Mutating a minibinder against a putative pterin-4-alpha-carbinolamine dehydratase

The surface this binder covers is a helix lying beside an exposed strand edge on a putative pterin-4-alpha-carbinolamine dehydratase from Gammaproteobacteria. Much of it is hydrophobic, with histidines toward one end and charged side chains along the strands. The 68-residue minibinder meets it with a helix and a strand of its own.

Target sequence: MSLSERQCRPCEGGTERLPVERARKLLRQLEDWRMDADGLEIKRTFRIEGFSRVLDFINRLAWLSHRQGHHPDFRVFPGGCVVRYSTHAIGGLSENDFICAARLDRLARD

Starting binder: SGKRLEVEVKRRVDEDGKPYREVIIRVREEHYSWREAIPAMRELYTEFYEEKGIDVRFEVISISEDEQ

Folding the sequences together gives this model.
Amino acid sequence: MSLSERQCRPCEGGTERLPVERARKLLRQLEDWRMDADGLEIKRTFRIEGFSRVLDFINRLAWLSHRQGHHPDFRVFPGGCVVRYSTHAIGGLSENDFICAARLDRLARD
Amino acid sequence: SGKRLEVEVKRRVDEDGKPYREVIIRVREEHYSWREAIPAMRELYTEFYEEKGIDVRFEVISISEDEQ
Repeated sequence: MSLSERQCRPCEGGTERLPVERARKLLRQLEDWRMDADGLEIKRTFRIEGFSRVLDFINRLAWLSHRQGHHPDFRVFPGGCVVRYSTHAIGGLSENDFICAARLDRLARD
Repeated sequence: SGKRLEVEVKRRVDEDGKPYREVIIRVREEHYSWREAIPAMRELYTEFYEEKGIDVRFEVISISEDEQ
């Protein structure tokens, strides 16, 4: 089952952040995402011309985030948006970050 | 509930020395609360870029109840 077909799960007590090697394995299933050196965050830049179109993308990101119960941080600039996923409750990466990244990639293609 | 938006505007320069505004928007992770940043971004983009020609970059950060 691909990442984009999986469903995020709530981070309940006892959830641990992914070991770096496990996170790298999941990252290899994504193409345009980059992980930081410590394995605590992944990010992708989406190039979108026009501020109104960037806000349209952010609105769609909001819907995805609501449905998955998992929210990114992001930066907006006139040429696009940088989206960053991490799991605040554990101070690092969980499978949810990779599931949401894959689902966002699908949403961005449409 | 969950509508606490914290907005900070900083004067910055880019790598070429050109000025811009960095707008930091901190939102609670509650249901849909970060969507409230969208109208704020549009208003600030209009004020700085469309009216004054000043570049704007937005940083939208989710914060939890336990963070300062």

At the start, the binder's helix lays Trp34, Ile38, Met41 and Tyr45 across the hydrophobic area, while its third strand pairs with the target backbone at Phe74 and Val76. Every structure and effect here is computed, and none has been confirmed by experiment. Each round mutates the working design, meaning the best binder so far, and is judged against it.

Round 1. Arginine 12 to glutamate, glutamate 30 to threonine and serine 62 to threonine together shift predicted binding favorably. Positions 12 and 30 have no steady contact before or after. On the third strand, Thr62 keeps serine's hydrogen bonds to target Pro72 and Asp73, and its branched side chain may suit a strand better. Binder Glu22 also gains a salt bridge to target Arg75, and binder Arg57 settles against that arginine despite their like charges. The credit cannot be divided, and all three mutations carry forward.

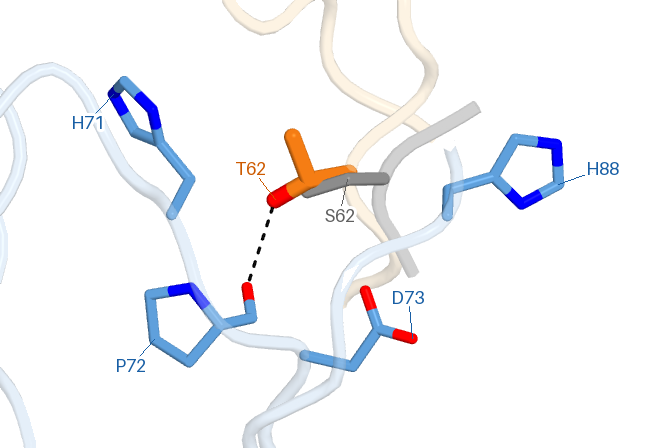
Serine 62 to threonine, with the old side chain gray, the new one orange, and target His71, Pro72, Asp73 and His88 blue. Dashes in these pictures mark polar contacts in a single prediction; the text follows the consensus of the predictions, so the two can differ.

Round 2. Histidine 31 to tyrosine with methionine 41 to isoleucine seems unfavorable to modelled binding. Both sit in the binder's helix. Tyr31 gains contact with target His66, while Ile41 keeps target Leu55 but trades Phe74 for Phe51. Binder Arg42 also loses its hydrogen bond to target Ser52. The losses may outweigh the gains, and the working design stays as it is.

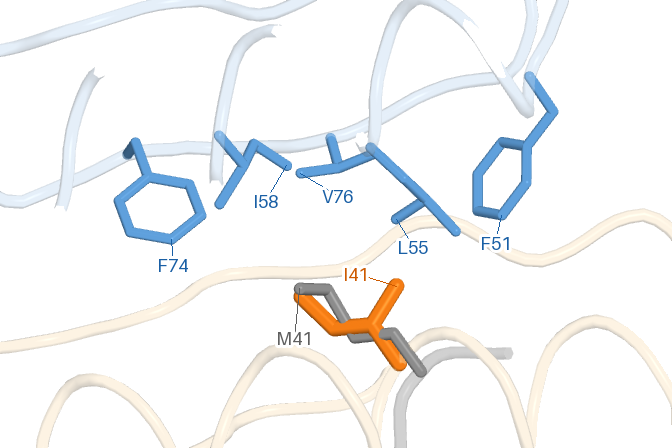
Methionine 41 to isoleucine among target Phe51, Leu55, Ile58, Phe74 and Val76.

Round 3. The binder takes histidine 31 to tyrosine, proline 39 to arginine and aspartate 66 to serine, and what follows is enhanced predicted binding. Tyr31 lies against target Ala62, Trp63 and His66, where histidine had no lasting contact. Positions 39 and 66 stay off the interface, although removing a proline could steady the binder's helix. Either effect might contribute, and all three mutations are kept.

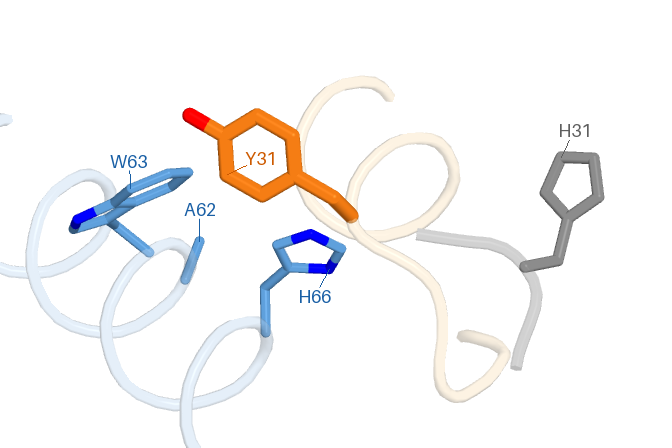
Histidine 31 to tyrosine beside target Ala62, Trp63 and His66, with the old binder laid onto the new pose.

Round 4. Tyrosine 31 to glutamate, methionine 41 to leucine and tyrosine 45 to phenylalanine are expected to leave the binder holding less tightly. Glu31 hydrogen-bonds to target His66 but gives up Ala62 and Trp63. Leu41 loses target Phe74 and only grazes Leu55 and Val76, while Phe45 keeps target Phe51 and adds Leu55. Thinner packing at 31 and 41 is a plausible cause, and the set is dropped.

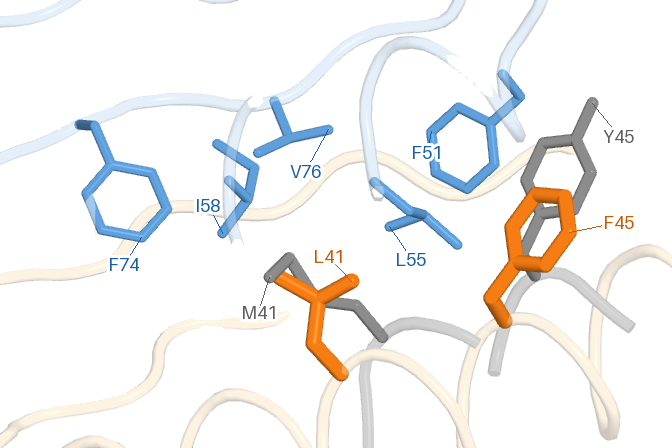
Methionine 41 to leucine and tyrosine 45 to phenylalanine near target Phe51, Leu55, Phe74 and Val76.

Round 5. Following glutamate 29 to phenylalanine, methionine 41 to arginine and isoleucine 61 to arginine, the complex is predicted to be far less stable. The original residues touch target His71, the Leu55 and Phe74 pair, and Asp73, respectively. The variant cannot be placed reliably, so its contacts are unknown. Burying a charge at 41 is one suspect, and nothing is kept.

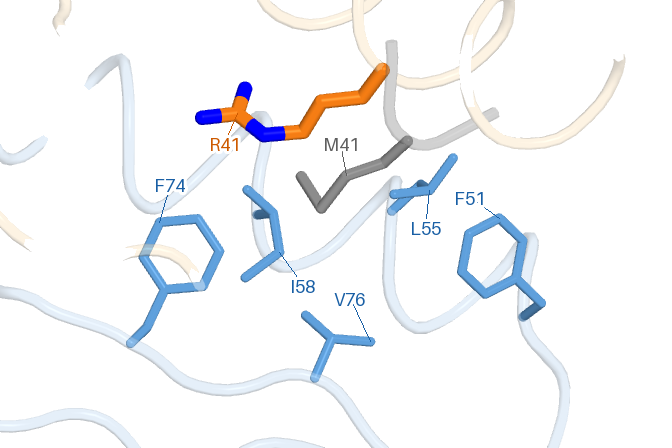
Methionine 41 to arginine, laid onto the earlier design's pose, near target Leu55, Phe74 and Val76.

Round 6. Carrying glutamate 6 to arginine, tyrosine 32 to glutamate and methionine 41 to isoleucine, the binder is about unchanged in computed binding. Positions 6 and 32 make no steady contact in either version. Ile41 exchanges target Leu55 for Phe51 and this time retains Phe74, which may help explain the difference from round 2. The working design stands.

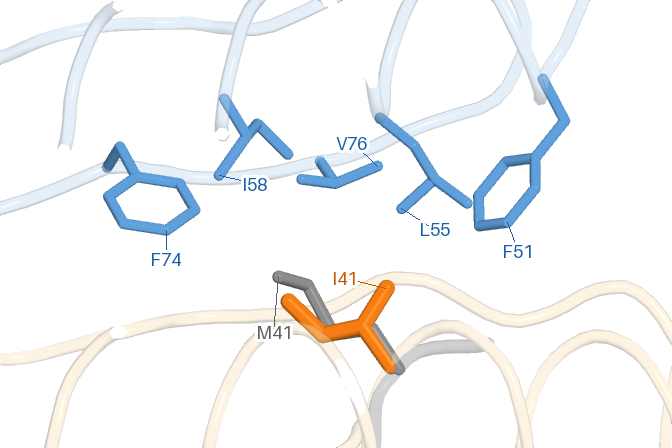
Methionine 41 to isoleucine with target Phe51, Leu55, Ile58, Phe74 and Val76.

Round 7. Glutamate 29 to glutamine, arginine 35 to isoleucine and serine 66 to arginine leave predicted binding about where it was. In its loop, Gln29 rests on target His71 just as glutamate does, suggesting that this contact needs no charge. Ile35 only brushes target Asn59, losing arginine's hydrogen bond at no evident net cost, and position 66 stays out of contact. None is adopted.

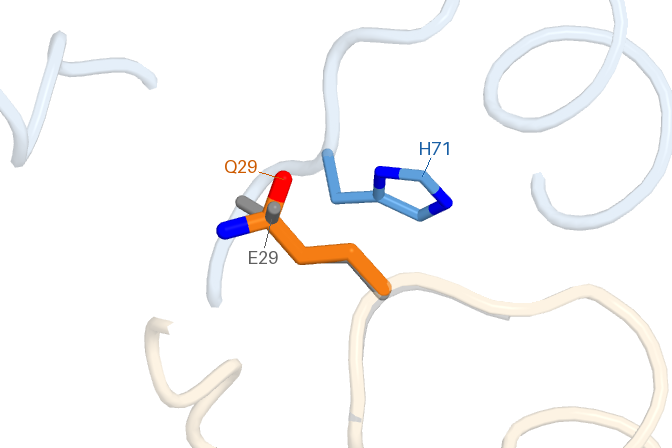
Glutamate 29 to glutamine beside target His71.

Round 8. Tyrosine 20 to glutamine with arginine 57 to phenylalanine appears strongly unfavorable to modelled binding. Gln20 loses a glancing contact with target Arg75, and Phe57 touches target Phe77 and Pro78 but leaves Arg75. Removing a like-charge pairing sounds helpful, yet binder Glu22 also loses its salt bridge to that arginine. The residues around it may work as a group, and both mutations are discarded.

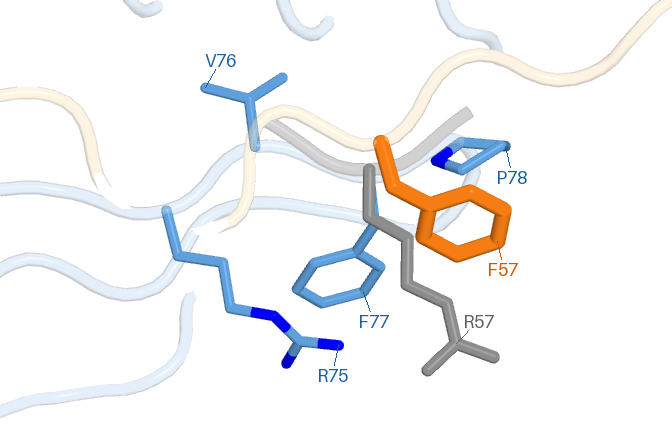
Arginine 57 to phenylalanine alongside target Arg75, Val76, Phe77 and Pro78.

Round 9. The binder receives arginine 42 to methionine, phenylalanine 58 to leucine and valine 60 to glycine. Predicted binding is severely impaired, and no trustworthy pose emerges. In the working design, which stays, Arg42 touches target Leu55, while Phe58 and Val60 supply both packing and backbone hydrogen bonds at target Val76 and Phe74. Glycine removes a side chain and adds flexibility, so it could undermine that pairing.

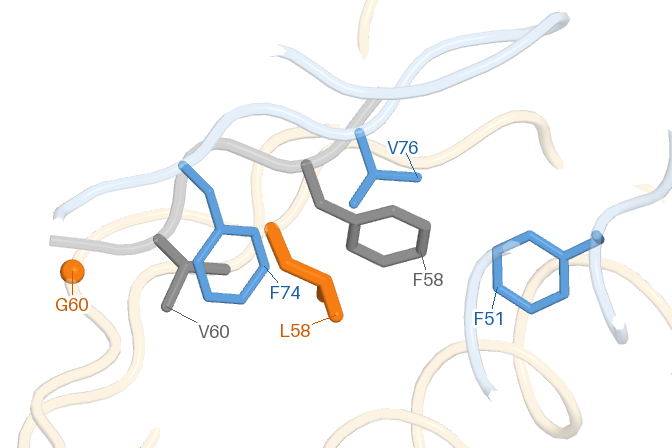
Phenylalanine 58 to leucine and valine 60 to glycine, laid onto the earlier design's pose, with target Phe51, Phe74 and Val76.

Round 10. Glutamate 29 to alanine and tyrosine 31 to phenylalanine are expected to leave the binder attached far less tightly. Ala29 loses target His71, Phe31 loses target Ala62, Trp63 and His66, and the whole binder shifts, breaking its Glu22 salt bridge. The contacts do not reveal whether the shortened loop residue or the missing hydroxyl drives the move. Neither mutation is kept.

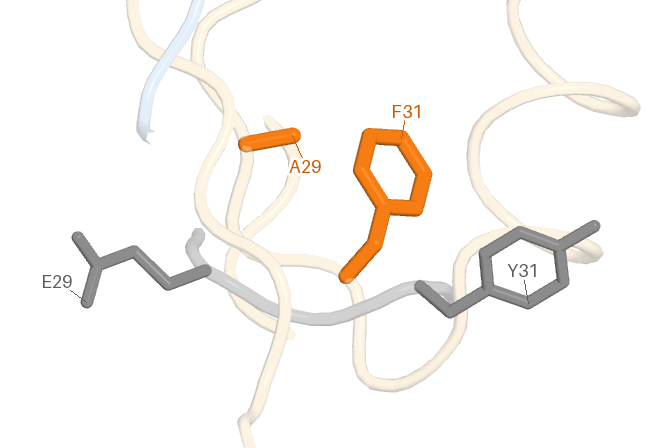
Tyrosine 31 to phenylalanine and glutamate 29 to alanine, with the old binder laid onto the new pose and no target residue drawn.

Round 11. After tyrosine 31 to histidine and phenylalanine 58 to tyrosine, the modelled complex is about equally stable. His31 now covers the same three target residues as tyrosine, which cautions against crediting round 3 to tyrosine alone. Tyr58 preserves the packing against target Phe51 and Val76 and the backbone hydrogen bond, so its hydroxyl seems tolerated. The working design retains Tyr31 and Phe58.

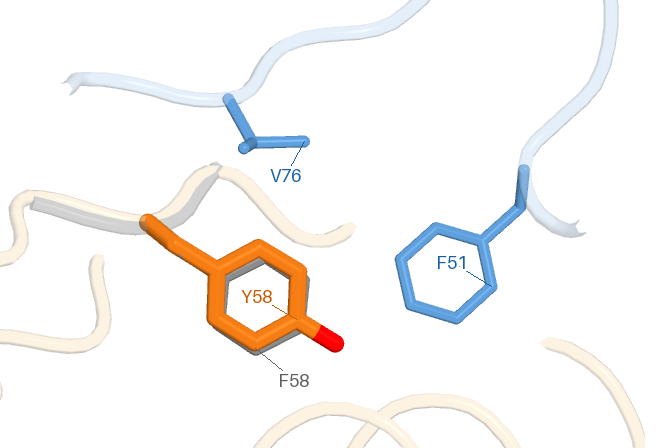
Phenylalanine 58 to tyrosine beside target Phe51 and Val76.

Round 12. With arginine 42 to lysine and glutamate 59 to phenylalanine, the binder is greatly impaired in predicted binding. Lys42 still touches target Leu55. Phe59 lies against target Arg75 but cannot replace glutamate's salt bridges to Arg75 and Arg84, and binder Glu22 and Arg57 lose their hold on Arg75 too. Lost charge pairing is the likelier explanation, and the pair is dropped.

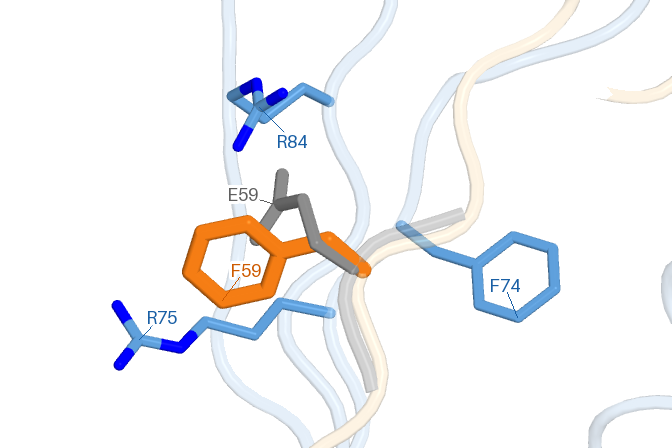
Glutamate 59 to phenylalanine with target Phe74, Arg75 and Arg84.

Round 13. Glutamate 6 to arginine and alanine 37 to leucine, placed in the working design, shift computed binding favorably. Arg6 remains away from the target. Leu37 reaches from the helix to target Phe74, which alanine does not steadily touch, and binder Met41 adds contact with target Val76. Fuller hydrophobic packing is a reasonable reading, though leucine is not tested alone. Both mutations carry forward.

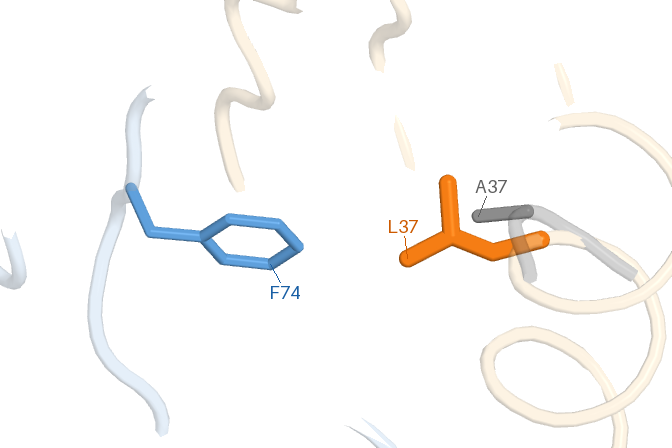
Alanine 37 to leucine beside target Phe74.

Round 14. Tryptophan 34 to histidine, glutamate 59 to arginine and valine 60 to isoleucine look highly unfavorable to predicted binding. Trp34 spans target Leu61, Ala62, His71, Pro72 and Phe74, whereas histidine reaches only Ala62. Arg59 replaces the salt bridges with a positive charge beside target Arg75, while Ile60 preserves valine's contacts. Lost packing and charge repulsion probably both matter, and the set is rejected.

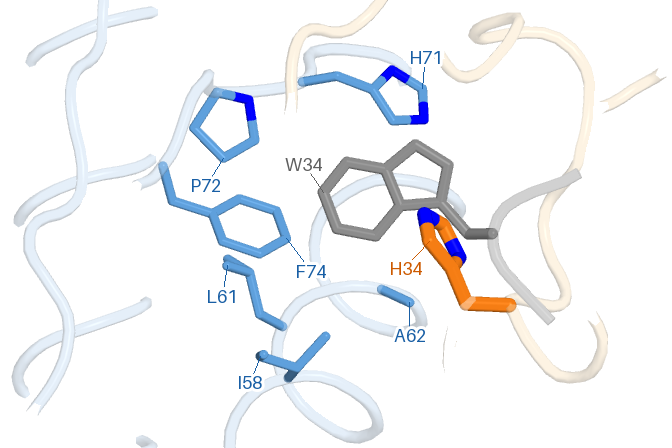
Tryptophan 34 to histidine among target Leu61, Ala62, His71, Pro72 and Phe74.

Round 15. The binder is changed by tyrosine 31 to aspartate, tryptophan 34 to methionine and methionine 41 to leucine. A large loss of modelled binding follows. Asp31 makes no steady contact, Met34 touches only target Ala62 and Trp63, and Leu41 sits on target Leu55 and Ile58, away from Phe74 and Val76. The helix apparently loses much of its reach toward the target strand, and nothing carries forward.

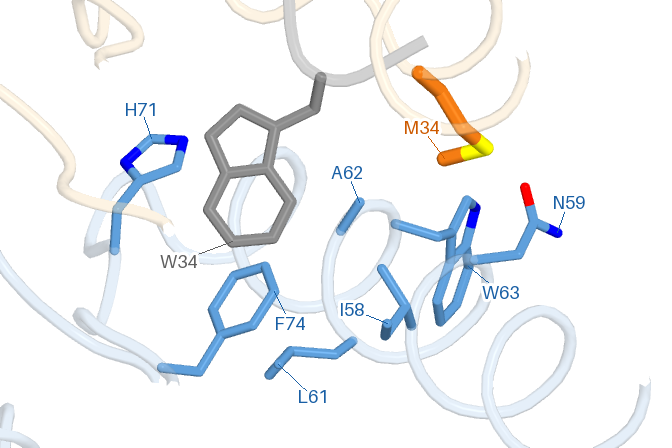
Tryptophan 34 to methionine near target Leu61, Ala62, Trp63, His71 and Phe74.

Round 16. Glutamate 29 to glutamine, isoleucine 38 to aspartate and tyrosine 45 to phenylalanine are predicted to leave binding much looser. Ile38 rests on target Ile58 and Asn59, but aspartate merely skims Leu55 and Asn59, and binder Trp34 and Leu37 lose contacts too. Gln29 grazes target His71, and Phe45 keeps target Phe51. A carboxylate in the hydrophobic face seems the likeliest problem, and the working design stays.

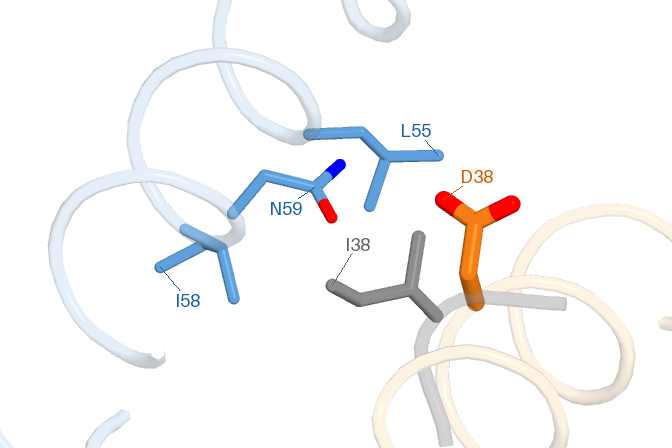
Isoleucine 38 to aspartate beside target Leu55, Ile58 and Asn59.

Round 17. Following threonine 30 to tyrosine, phenylalanine 58 to leucine and glutamate 59 to alanine, the computed complex is far less stable. Tyr30 loses a faint contact with target His71. Leu58 keeps the backbone bond to target Val76 but no longer reaches Phe51, and Ala59 forms no salt bridges. Backbone pairing alone seems insufficient here, and all three are discarded.

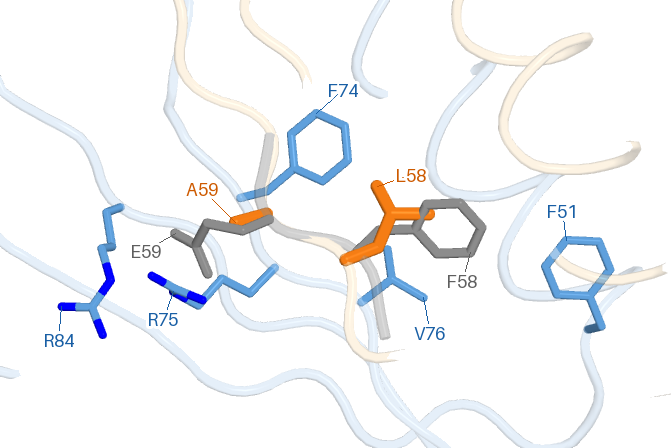
Phenylalanine 58 to leucine and glutamate 59 to alanine with target Phe51, Arg75, Val76 and Arg84.

Round 18. Carrying isoleucine 38 to tyrosine, phenylalanine 58 to leucine and glutamate 59 to lysine, the binder is heavily impaired in predicted binding. There is no dependable pose to inspect. Judging from the old contacts, tyrosine may crowd target Ile58 and Asn59, leucine may fall short of target Phe51, and lysine would face target Arg75 and Arg84 with a repelling charge. None is kept.

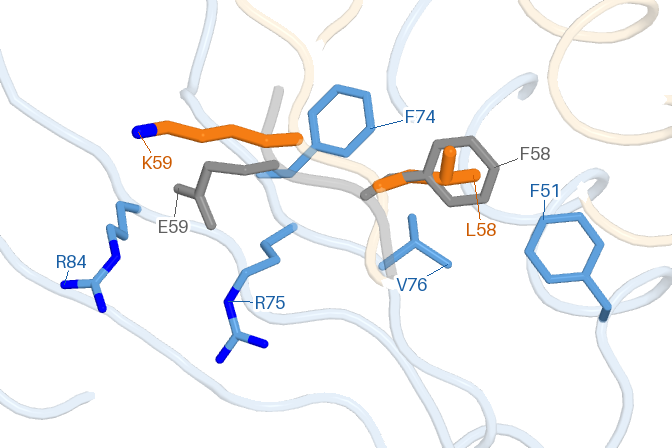
Phenylalanine 58 to leucine and glutamate 59 to lysine with target Phe51, Arg75, Val76 and Arg84.

Round 19. Tryptophan 34 to histidine and methionine 41 to tryptophan shift predicted binding sharply for the worse. Again the variant has no reliable placement. Histidine probably cannot cover tryptophan's broad patch, and a rigid indole at 41 may not fit where methionine lies among target Leu55, Phe74 and Val76. Both are dropped.

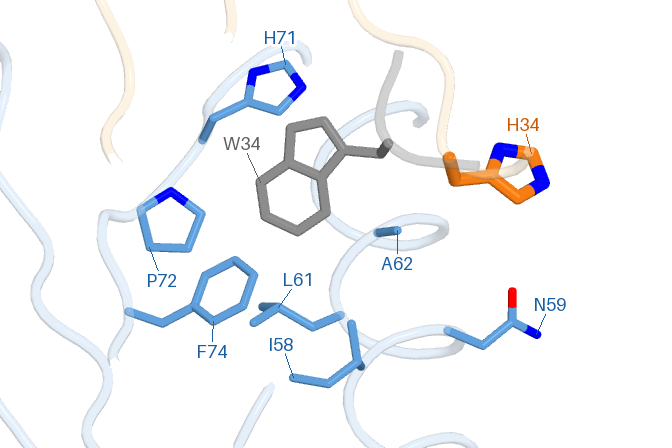
Tryptophan 34 to histidine near target Leu61, Ala62, His71, Pro72 and Phe74.

The best design overall is the one from round 13, which has a confidently modelled interface and is predicted to bind far better than the start. It carries Arg6, Glu12, Thr30, Tyr31, Leu37, Arg39, Thr62 and Ser66.

Final binder: SGKRLRVEVKREVDEDGKPYREVIIRVRETYYSWRELIRAMRELYTEFYEEKGIDVRFEVITISESEQ

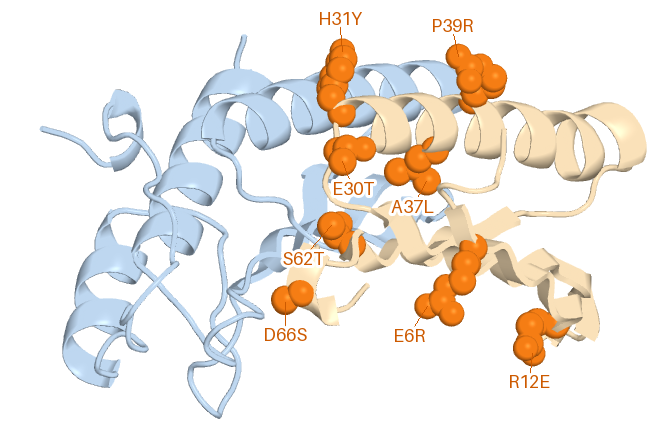
The final complex, with the target pale blue, the binder pale orange and side chains that differ from the start as orange spheres.

For this target, the predictions favor a well-filled hydrophobic face on the binder's helix. That means tryptophan at 34 spanning target Leu61 to Phe74, leucine at 37 reaching Phe74, isoleucine at 38 against target Ile58, and an aromatic ring at 45 on target Phe51. Flexible methionine suits 41, with isoleucine tolerated in one setting. Toward the target's histidines, tyrosine or histidine serves at binder position 31, and glutamate or glutamine at 29.

On the binder's strand, they favor backbone pairing through 58, 60 and 62, with phenylalanine or tyrosine at 58, valine at 60 and a small hydroxyl-bearing residue such as threonine at 62. Glutamate at 59 answers target Arg75 and Arg84, supported by binder Glu22 and Arg57. They disfavor acids at 31, smaller residues at 34, charge or large rings at 38 and 41, leucine at 58, a neutral or positive residue at 59, and glycine at 60. Because every round combines mutations, each of these preferences remains an inference.